Researcher: The target is the Type ISP restriction-modification enzyme LLaBIII C-terminal specificity domain-containing protein from Pseudomonadota.

Target sequence: MPRIPRVKAADDFWAFSKAGRVLAALHVNYEQVEPYPVTFIRGDTSLVPPPDPERFYRVEQMKFAGKRPKLDRSTVIYNASITISGIPLEAYDYVVNGKPALEWVMERQCVKTDKASGIVNDANRYAIETVGDPVYPLRLFQRIITVSLETMKIVKALPALGDLS

Starting minibinder: GAEERLERLFRRAERRADDMRGLILFLGFQVLRQLASRALSRARSDGADEDEAELVVAAIADSFEEMKQKLRRRHQ

In silico complex, binder last:
């Protein structure tokens, strides 16, 4: 039986301990999280498989729709074939090191050539070579929408500092 | 104190995110760090002494160690 603090923090201790376990499981098991049901306003993702699935699902550089300063964060141009919409704006409240978790994912789901070495870092390589499914980066983005919403639900339910001042 | 222990714990755990799994677990480590910091601040506001503050940090540290172990198994 773990040691429990003597002060009024006993309920807080259990709440934070439980939240930690749930958040850890959520992030470790992210591949089993249901993809958020976005709207596909471009691209017919109902075909299994679509013609040329590696090209159809290939991610090179994800972008928000619109133009600065009027970027539409609820709509993401995934690639030339696929555009998704209906992303809840509150999903971007999950911020890590000053950047929403979803934007960390968008930045990493790309194809980049390192100028110095000429090596191509290709986010699709894992999807093709390890998972065996070109759709993996699209589904990961959808899963991290869900992870972001659930993370913020858990964090917002925790006791705030001002409740016991 | 407990604040320095928390900082050392999560500094050691920070990893370069070489793949998408590494990135998602990095995000999870950072949210656990934020959770522990918030828990510690609340305990201090409630008058926790050093022993009590360290118990709060330890409660979160268990979840963090579980994540580290699952990351290691995946990279074998």
């Amino acid at each position: 039986m773990p040691r429990i603090p003597r002060v009024k923090a006993a309920d807080d201790f259990w709440a934070f301990s439980k939240a930690g376990r749930v958040l850890a499981a959520l992030h470790v098991n992210y591949e089993q999280v249901e993809p958020y049901p976005v709207t596909f306003i471009r691209g017919d993702t109902s075909l299994v498989p679509p013609p040329d699935p590696e090209r159809f699902y290939r991610v090179e550089q994800m972008k928000f729709a619109g133009k600065r300063p009027k970027l539409d964060r609820s709509t993401v141009i995934y690639n030339a074939s696929i555009t998704i919409s209906g992303i809840p704006l509150e999903a971007y409240d999950y911020v890590v090191n000053g950047k929403p978790a979803l934007e960390w994912v968008m930045e990493r789901q790309c194809v980049k050539t390192d100028k110095a070495s000429g090596i191509v870092n290709d986010a699709n390589r894992y999807a093709i070579e390890t998972v065996g499914d070109p759709v993996y980066p699209l589904r990961l983005f959808q899963r991290i929408i869900t992870v972001s919403l659930e993370t913020m639900k858990i964090v917002k339910a925790l006791p705030a500092l001002g409740d016991l001042s | 104190g407990a604040e320095e222990r928390l900082e050392r714990l999560f500094r050691r755990a920070e990893r370069r995110a070489d793949d998408m799994r590494g990135l998602i677990l990095f995000l999870g480590f950072q949210v656990l760090r934020q959770l522990a910091s918030r828990a510690l601040s609340r305990a201090r506001s409630d008058g926790a002494d050093e022993d009590e503050a360290e118990l709060v940090v330890a409660a979160i540290a268990d979840s963090f160690e579980e994540m580290k172990q699952k990351l290691r198994r995946r990279h074998q």

Modeller: All structures and binding outcomes here are computed, so confirming them would take experiments.

Researcher: What happens when the binder takes I24E, S63N and M67N?

Modeller: It ranks far lower than the starting design, which stays the parent. In the parent, binder I24 in helix 2 rests against target Y30 and I144. In binder helix 3, S63 hydrogen-bonds to the target's R21 backbone and M67 covers target A24 and V28. The variant has no reliable pose. Burying glutamate in a hydrophobic site is a plausible cause, but the edits are not separated.

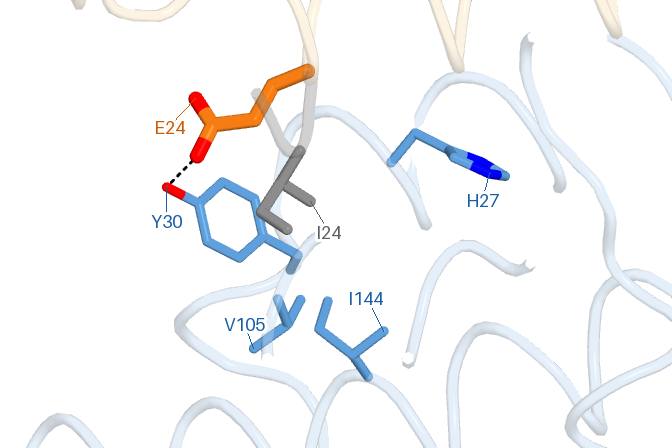
Binder edit I24E, with the old side chain gray, the new one orange, and target H27, Y30, V105 and I144 blue. Only one of the repeated predictions is pictured each time, with dashes for its possible hydrogen bonds; the text counts only contacts that most of the models share.

Researcher: How about A17Q, R38L and V56I?

Modeller: The predicted effect is strongly negative. Binder A17 makes a backbone hydrogen bond to target R108, while binder R38 only grazes target V155 and A160, as binder V56 does target F13. The variant cannot be placed with confidence, and these modest contacts do not explain so large a drop.

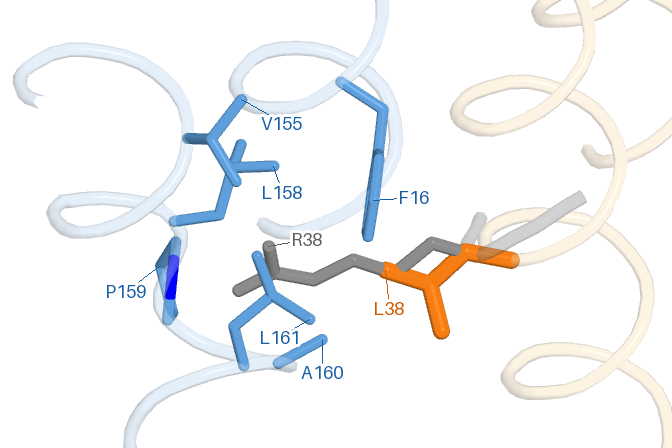
Binder edit R38L with target F16, V155, L158 and A160.

Researcher: What does D46R do alone?

Modeller: It is predicted to boost binding, and this design becomes the parent. Binder D46, in helix 2, holds a negative charge near target D12. Arginine turns that likely repulsion into a salt bridge, which probably accounts for the gain.

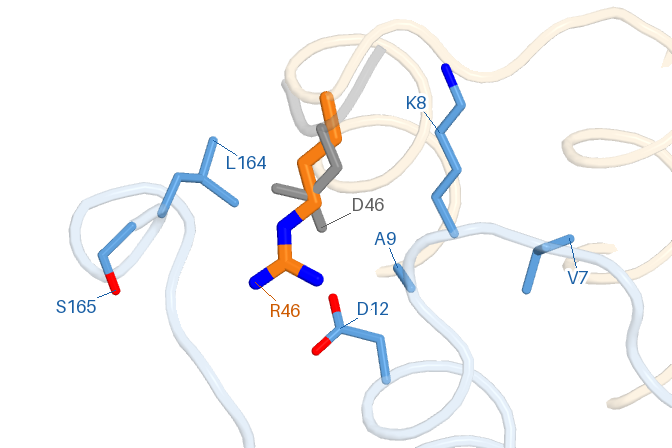
Binder edit D46R with target K8, A9, D12 and L164.

Researcher: And M20I?

Modeller: The ranking is about level, so the parent stays. Binder M20, early in helix 2, touches target V105, R108, Q109 and L140. The shorter isoleucine keeps R108 and L140, and binder D19 gains a backbone hydrogen bond to target R108. Methionine's extra reach seems dispensable.

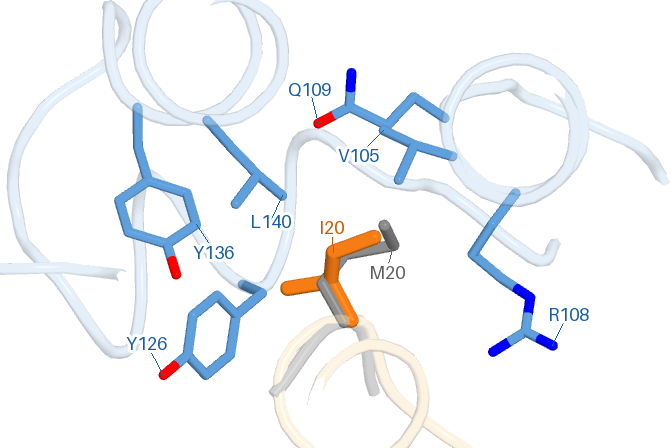
Binder edit M20I with target V105, R108, Q109 and L140.

Researcher: The next step combines S41F, R42E and M67L. How does it fare?

Modeller: It comes out behind in the prediction. Binder R42 forms a salt bridge with target D12, hydrogen-bonds to the target's A160 backbone, and lies against target F16 and the loop around L161. Glutamate only skims that loop. Binder F41 loses serine's contact with target L161, and binder L67 keeps target A24 but loses V28. The charge reversal is my main suspect, though each edit gives something up.

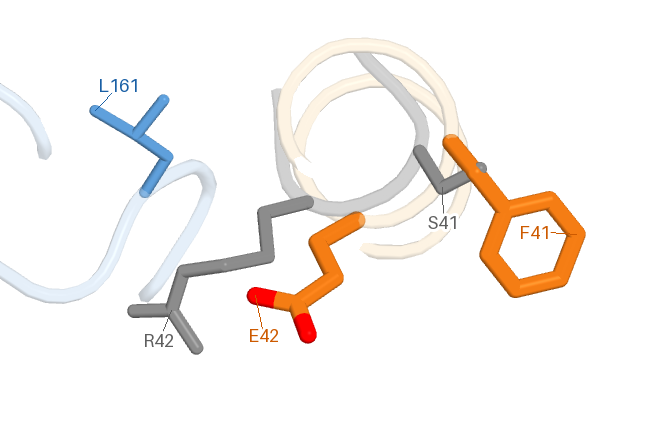
Binder edits R42E and S41F near target L161, with the old binder laid onto the new pose.

Researcher: What about A39I, R42M and M67T?

Modeller: That variant is expected to be a much weaker binder. Binder M42 still reaches target D12 and F16, but its side chain cannot supply arginine's salt bridge or hydrogen bond. Binder I39 adds target F13 to alanine's contact with F16, while binder T67 loses target A24. Binder L35 also loses target A19 and L23. The new hydrophobic contacts apparently cannot cover these losses.

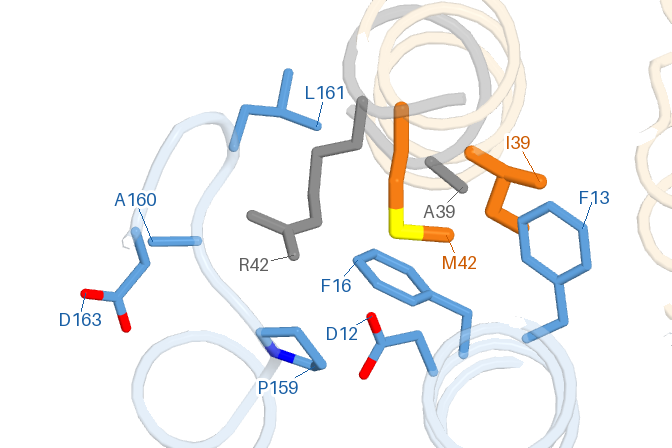
Binder edits R42M and A39I with target D12, F13, F16 and L161.

Researcher: Where do F26Y, L27I and E52L leave the design?

Modeller: Far behind the parent in the prediction. Binder Y26 gains a hydrogen bond to target N97, and binder L52 meets target A9 and F13 where glutamate only brushed target R6. However, binder I27 loses leucine's contact with target W104 and its backbone hydrogen bond to target Y94. Branching near the backbone may fit poorly there, although this step does not isolate that edit.

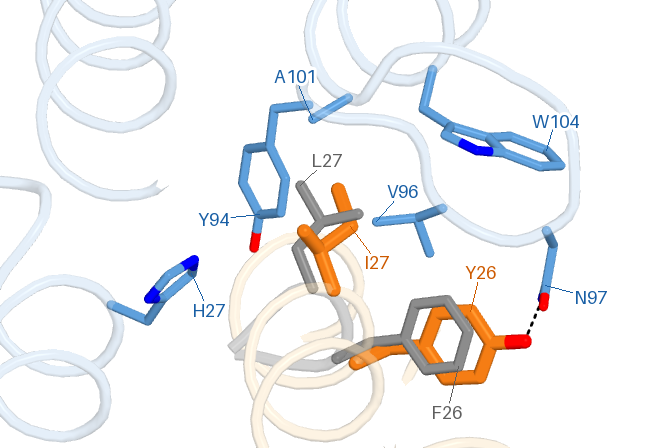
Binder edits L27I and F26Y with target Y94, V96, N97 and W104.

Researcher: What is the effect of D51E?

Modeller: The prediction is essentially unchanged, and the edit is not kept. Neither acid at this position in binder helix 3 holds a lasting contact with the target, so a longer side chain of the same charge probably has little to alter.

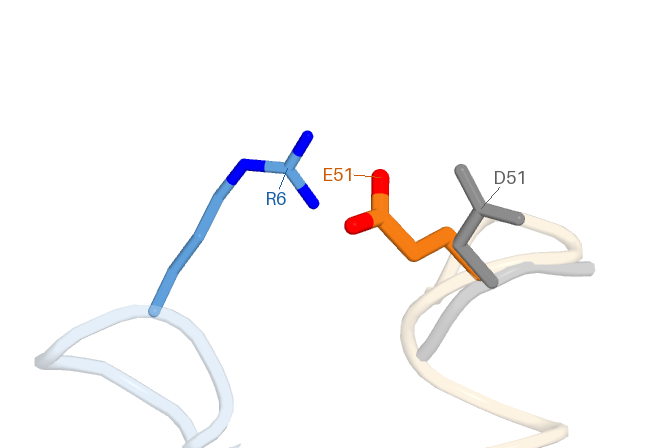
Binder edit D51E with target R6.

Researcher: And I24K, L27K and K70Y together?

Modeller: They are predicted to diminish binding sharply, and no dependable pose emerges. In the parent, binder I24 meets target Y30 and I144, binder L27 nestles among target V96, A101 and W104, and binder K70 leans on target V28. Both charges at position 24 now appear in much poorer variants, which suggests a hydrophobic preference, though other edits accompany each.

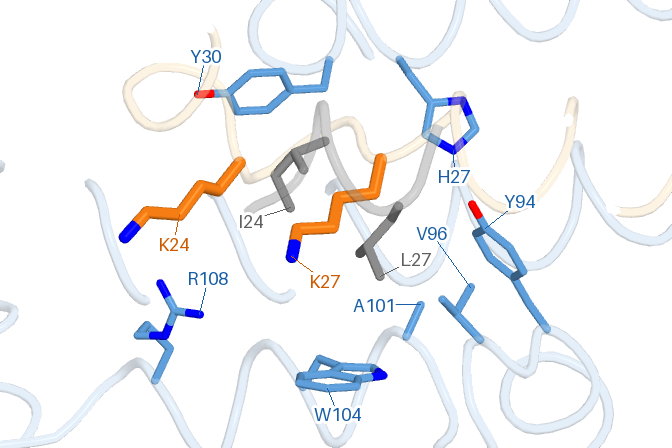
Binder edits I24K and L27K near target Y30, Y94, V96 and W104, with the variant laid onto the earlier design's pose.

Researcher: How does A58D compare?

Modeller: It ranks about the same, so the parent stands. Neither alanine nor aspartate at this spot in binder helix 3 steadily engages the target, which may be why the added charge is tolerated.

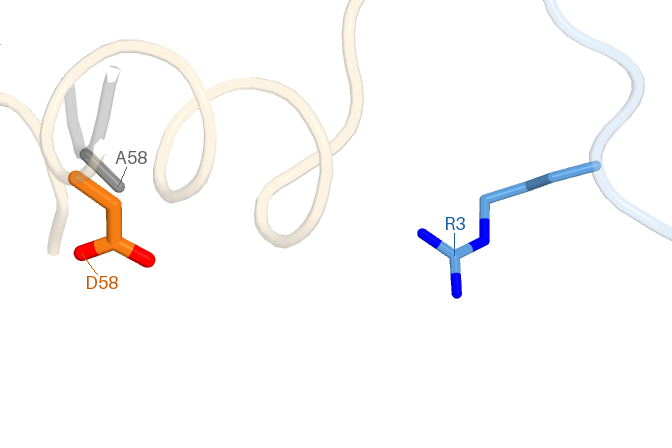
Binder edit A58D with target R3.

Researcher: Suppose M20I comes with F26W and Q30N?

Modeller: The combination ranks higher, and all three edits carry forward. Binder F26 hardly reaches target V96 and N97, whereas tryptophan's larger ring lies against both and against target W104. Binder N30 preserves glutamine's contact with target V96, and binder I20 again keeps target R108 and L140. Since M20I alone is neutral, tryptophan is the likeliest contributor, but its effect cannot be separated from Q30N.

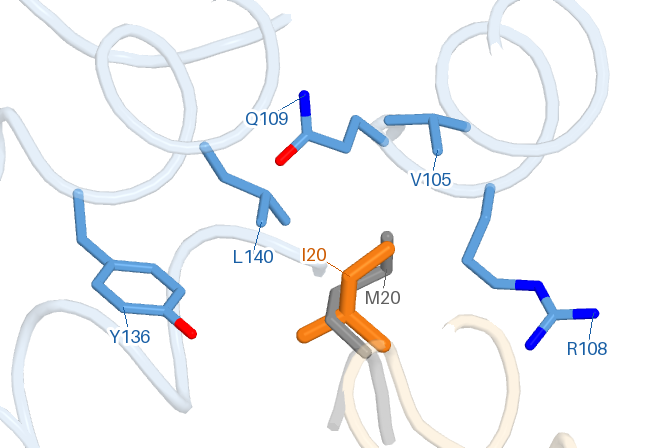
Binder edit M20I with target V105, R108, Q109 and L140.

Researcher: What follows from R38L, L55V and E66T?

Modeller: The predicted effect is negative. Binder position 38 keeps target F16 and trades A160 for L161. Binder position 55 keeps target R3 and trades I4 for P5 and F13, while binder position 66 stays peripheral. Elsewhere, binder L35 loses target L23 and binder R42 loses target L161. Those indirect losses may matter, but no single cause is clear.

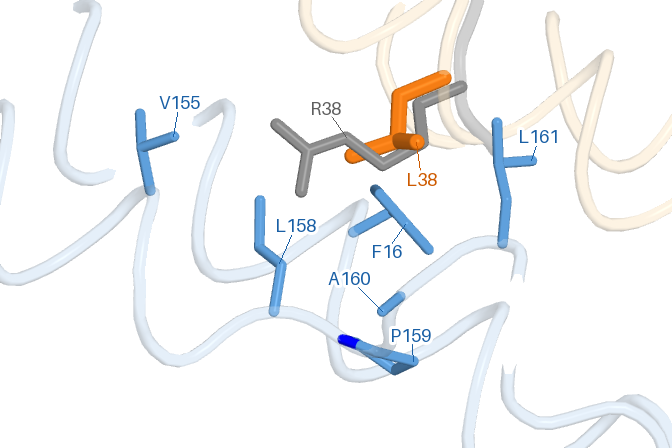
Binder edit R38L with target F16, A160 and L161.

Researcher: How do D18S, S37Q and V56A fare?

Modeller: They come out ahead in the prediction, giving a new parent. In the binder's loop, S18 makes a backbone hydrogen bond to target R108, which the outgoing parent's D18 only grazes. Binder position 37 has no stable contact either way, and binder A56 gives up valine's faint contacts with target P5 and F13. The loop may sit better, but D18 makes that same bond in the starting design, so the contacts leave the gain partly unexplained.

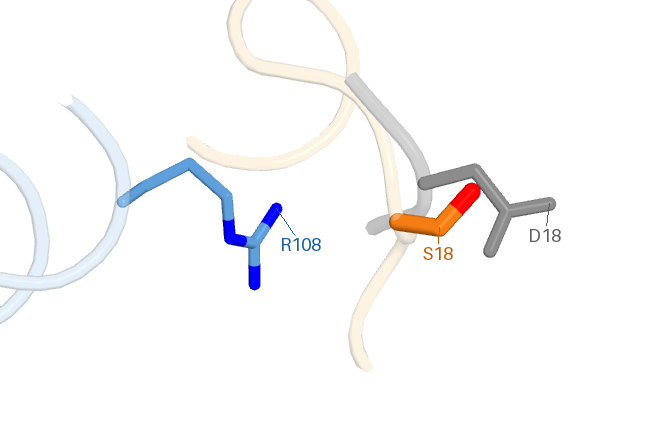
Binder edit D18S with target R108.

Researcher: What about A39R by itself?

Modeller: It is expected to make a weaker binder. Binder A39, in helix 2, sits against target F16. Arginine keeps that contact and reaches target D12, but forms no salt bridge. Binder R42 and R46 already pair with that aspartate, so another bulky positive residue may simply crowd the site.

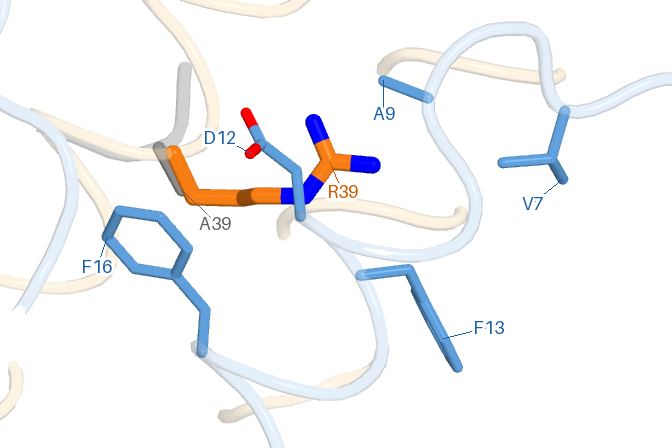
Binder edit A39R with target D12, F13 and F16.

Researcher: And a step with L35Y, K70L and R74F?

Modeller: It ranks far lower. Binder L35 fits among target F16, A19, L23 and L158, while tyrosine retains only F16. Binder L70 keeps lysine's contact with target V28, and binder F74 loses arginine's marginal contacts. I suspect the large, polar-tipped ring suits the leucine's pocket poorly, though the other edits may contribute.

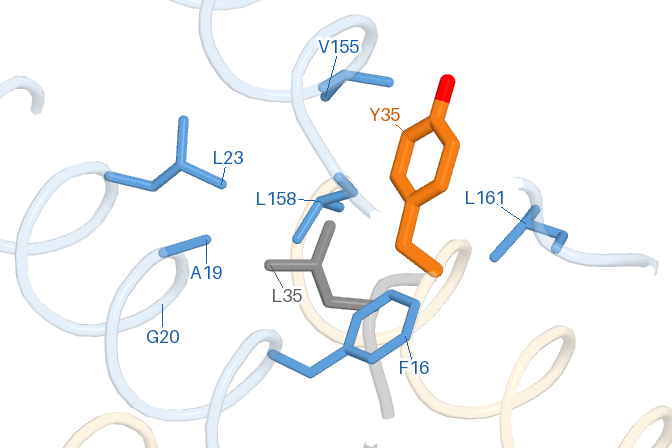
Binder edit L35Y with target F16, A19, L23 and L158.

Researcher: What do R16Q, L35Q and R42E do?

Modeller: They are predicted to diminish binding greatly. Binder Q16 removes a positive charge near target R108 but loses contact with target W104. The polar binder Q35 touches target V155 and L158, leaving F16, A19 and L23. Binder E42 faces target D12 with a like charge in place of a salt bridge. Lost packing and repulsion probably add up.

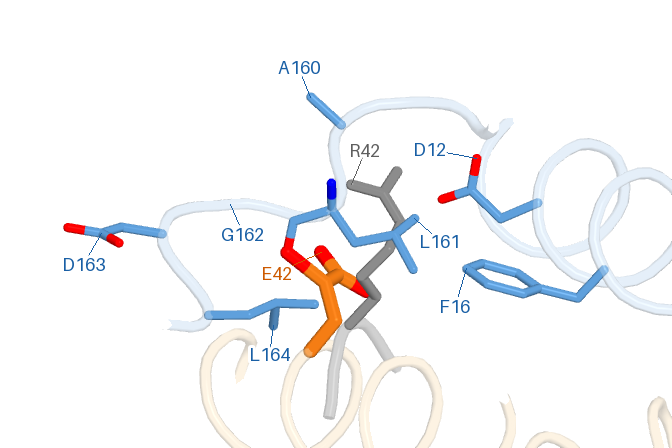
Binder edit R42E with target D12, F16, A160 and L161.

Researcher: How about V31A, A39L and R46Y?

Modeller: This variant ranks lower than the parent. The smaller binder A31 keeps target Y94 but loses L23, and binder L39 reaches target D12 as well as F16. Binder Y46 hydrogen-bonds to target D12, replacing arginine's salt bridge. Reduced packing, crowding or the missing charge pair could each be responsible.

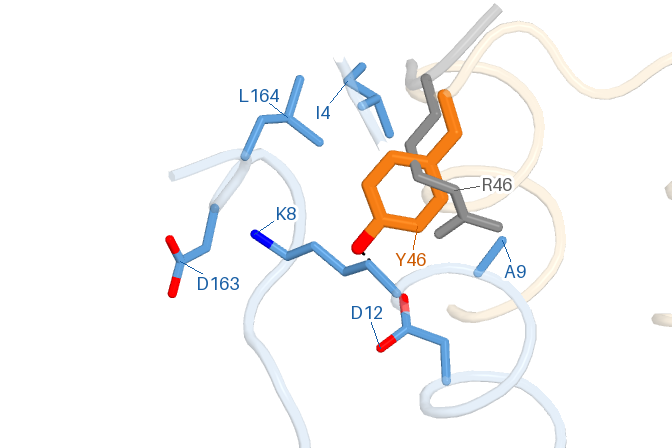
Binder edit R46Y with target I4, K8, A9 and D12.

Researcher: Which design is best overall?

Modeller: The one carrying D18S, M20I, F26W, Q30N, S37Q, D46R and V56A. It ranks far higher than the start, and its interface is predicted with confidence.

Final sequence: GAEERLERLFRRAERRASDIRGLILWLGFNVLRQLAQRALSRARSRGADEDEAELAVAAIADSFEEMKQKLRRRHQ

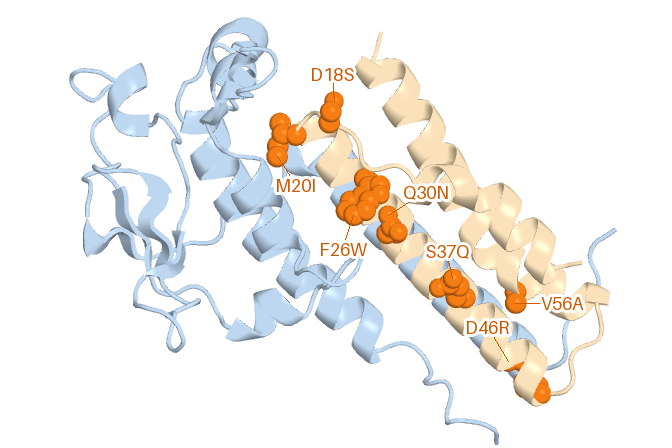
The whole final complex, with the target pale blue, the binder pale orange and side chains that differ from the start as orange spheres.

Researcher: So what does this target want from a binder?

Modeller: The predictions favor a hydrophobic face along binder helix 2. That means I24 against target Y30 and I144, L27 against target V96, A101 and W104, V31 against target L23 and Y94, and L35 among target F16, A19, L23 and L158. Tryptophan at binder position 26 appears to extend that face usefully. These preferences are inferred from combined edits.

They also favor arginines at binder positions 42 and 46 to pair with target D12, with the most direct evidence at 46. The binder's loop at 17 to 19 offers backbone hydrogen bonds to target R108, and its helix 3 adds support through I60 on target F16 and M67 on target A24 and V28.

On the binder, the predictions argue against acids at 42 or 46 and against bulk at 39, where alanine fares best. More tentatively, they disfavor charges at 24 or 27, isoleucine at 27, leucine at 38, and tyrosine or glutamine at 35. Extra contacts do not appear to pay when they cost the central hydrophobic packing or the salt bridges to target D12.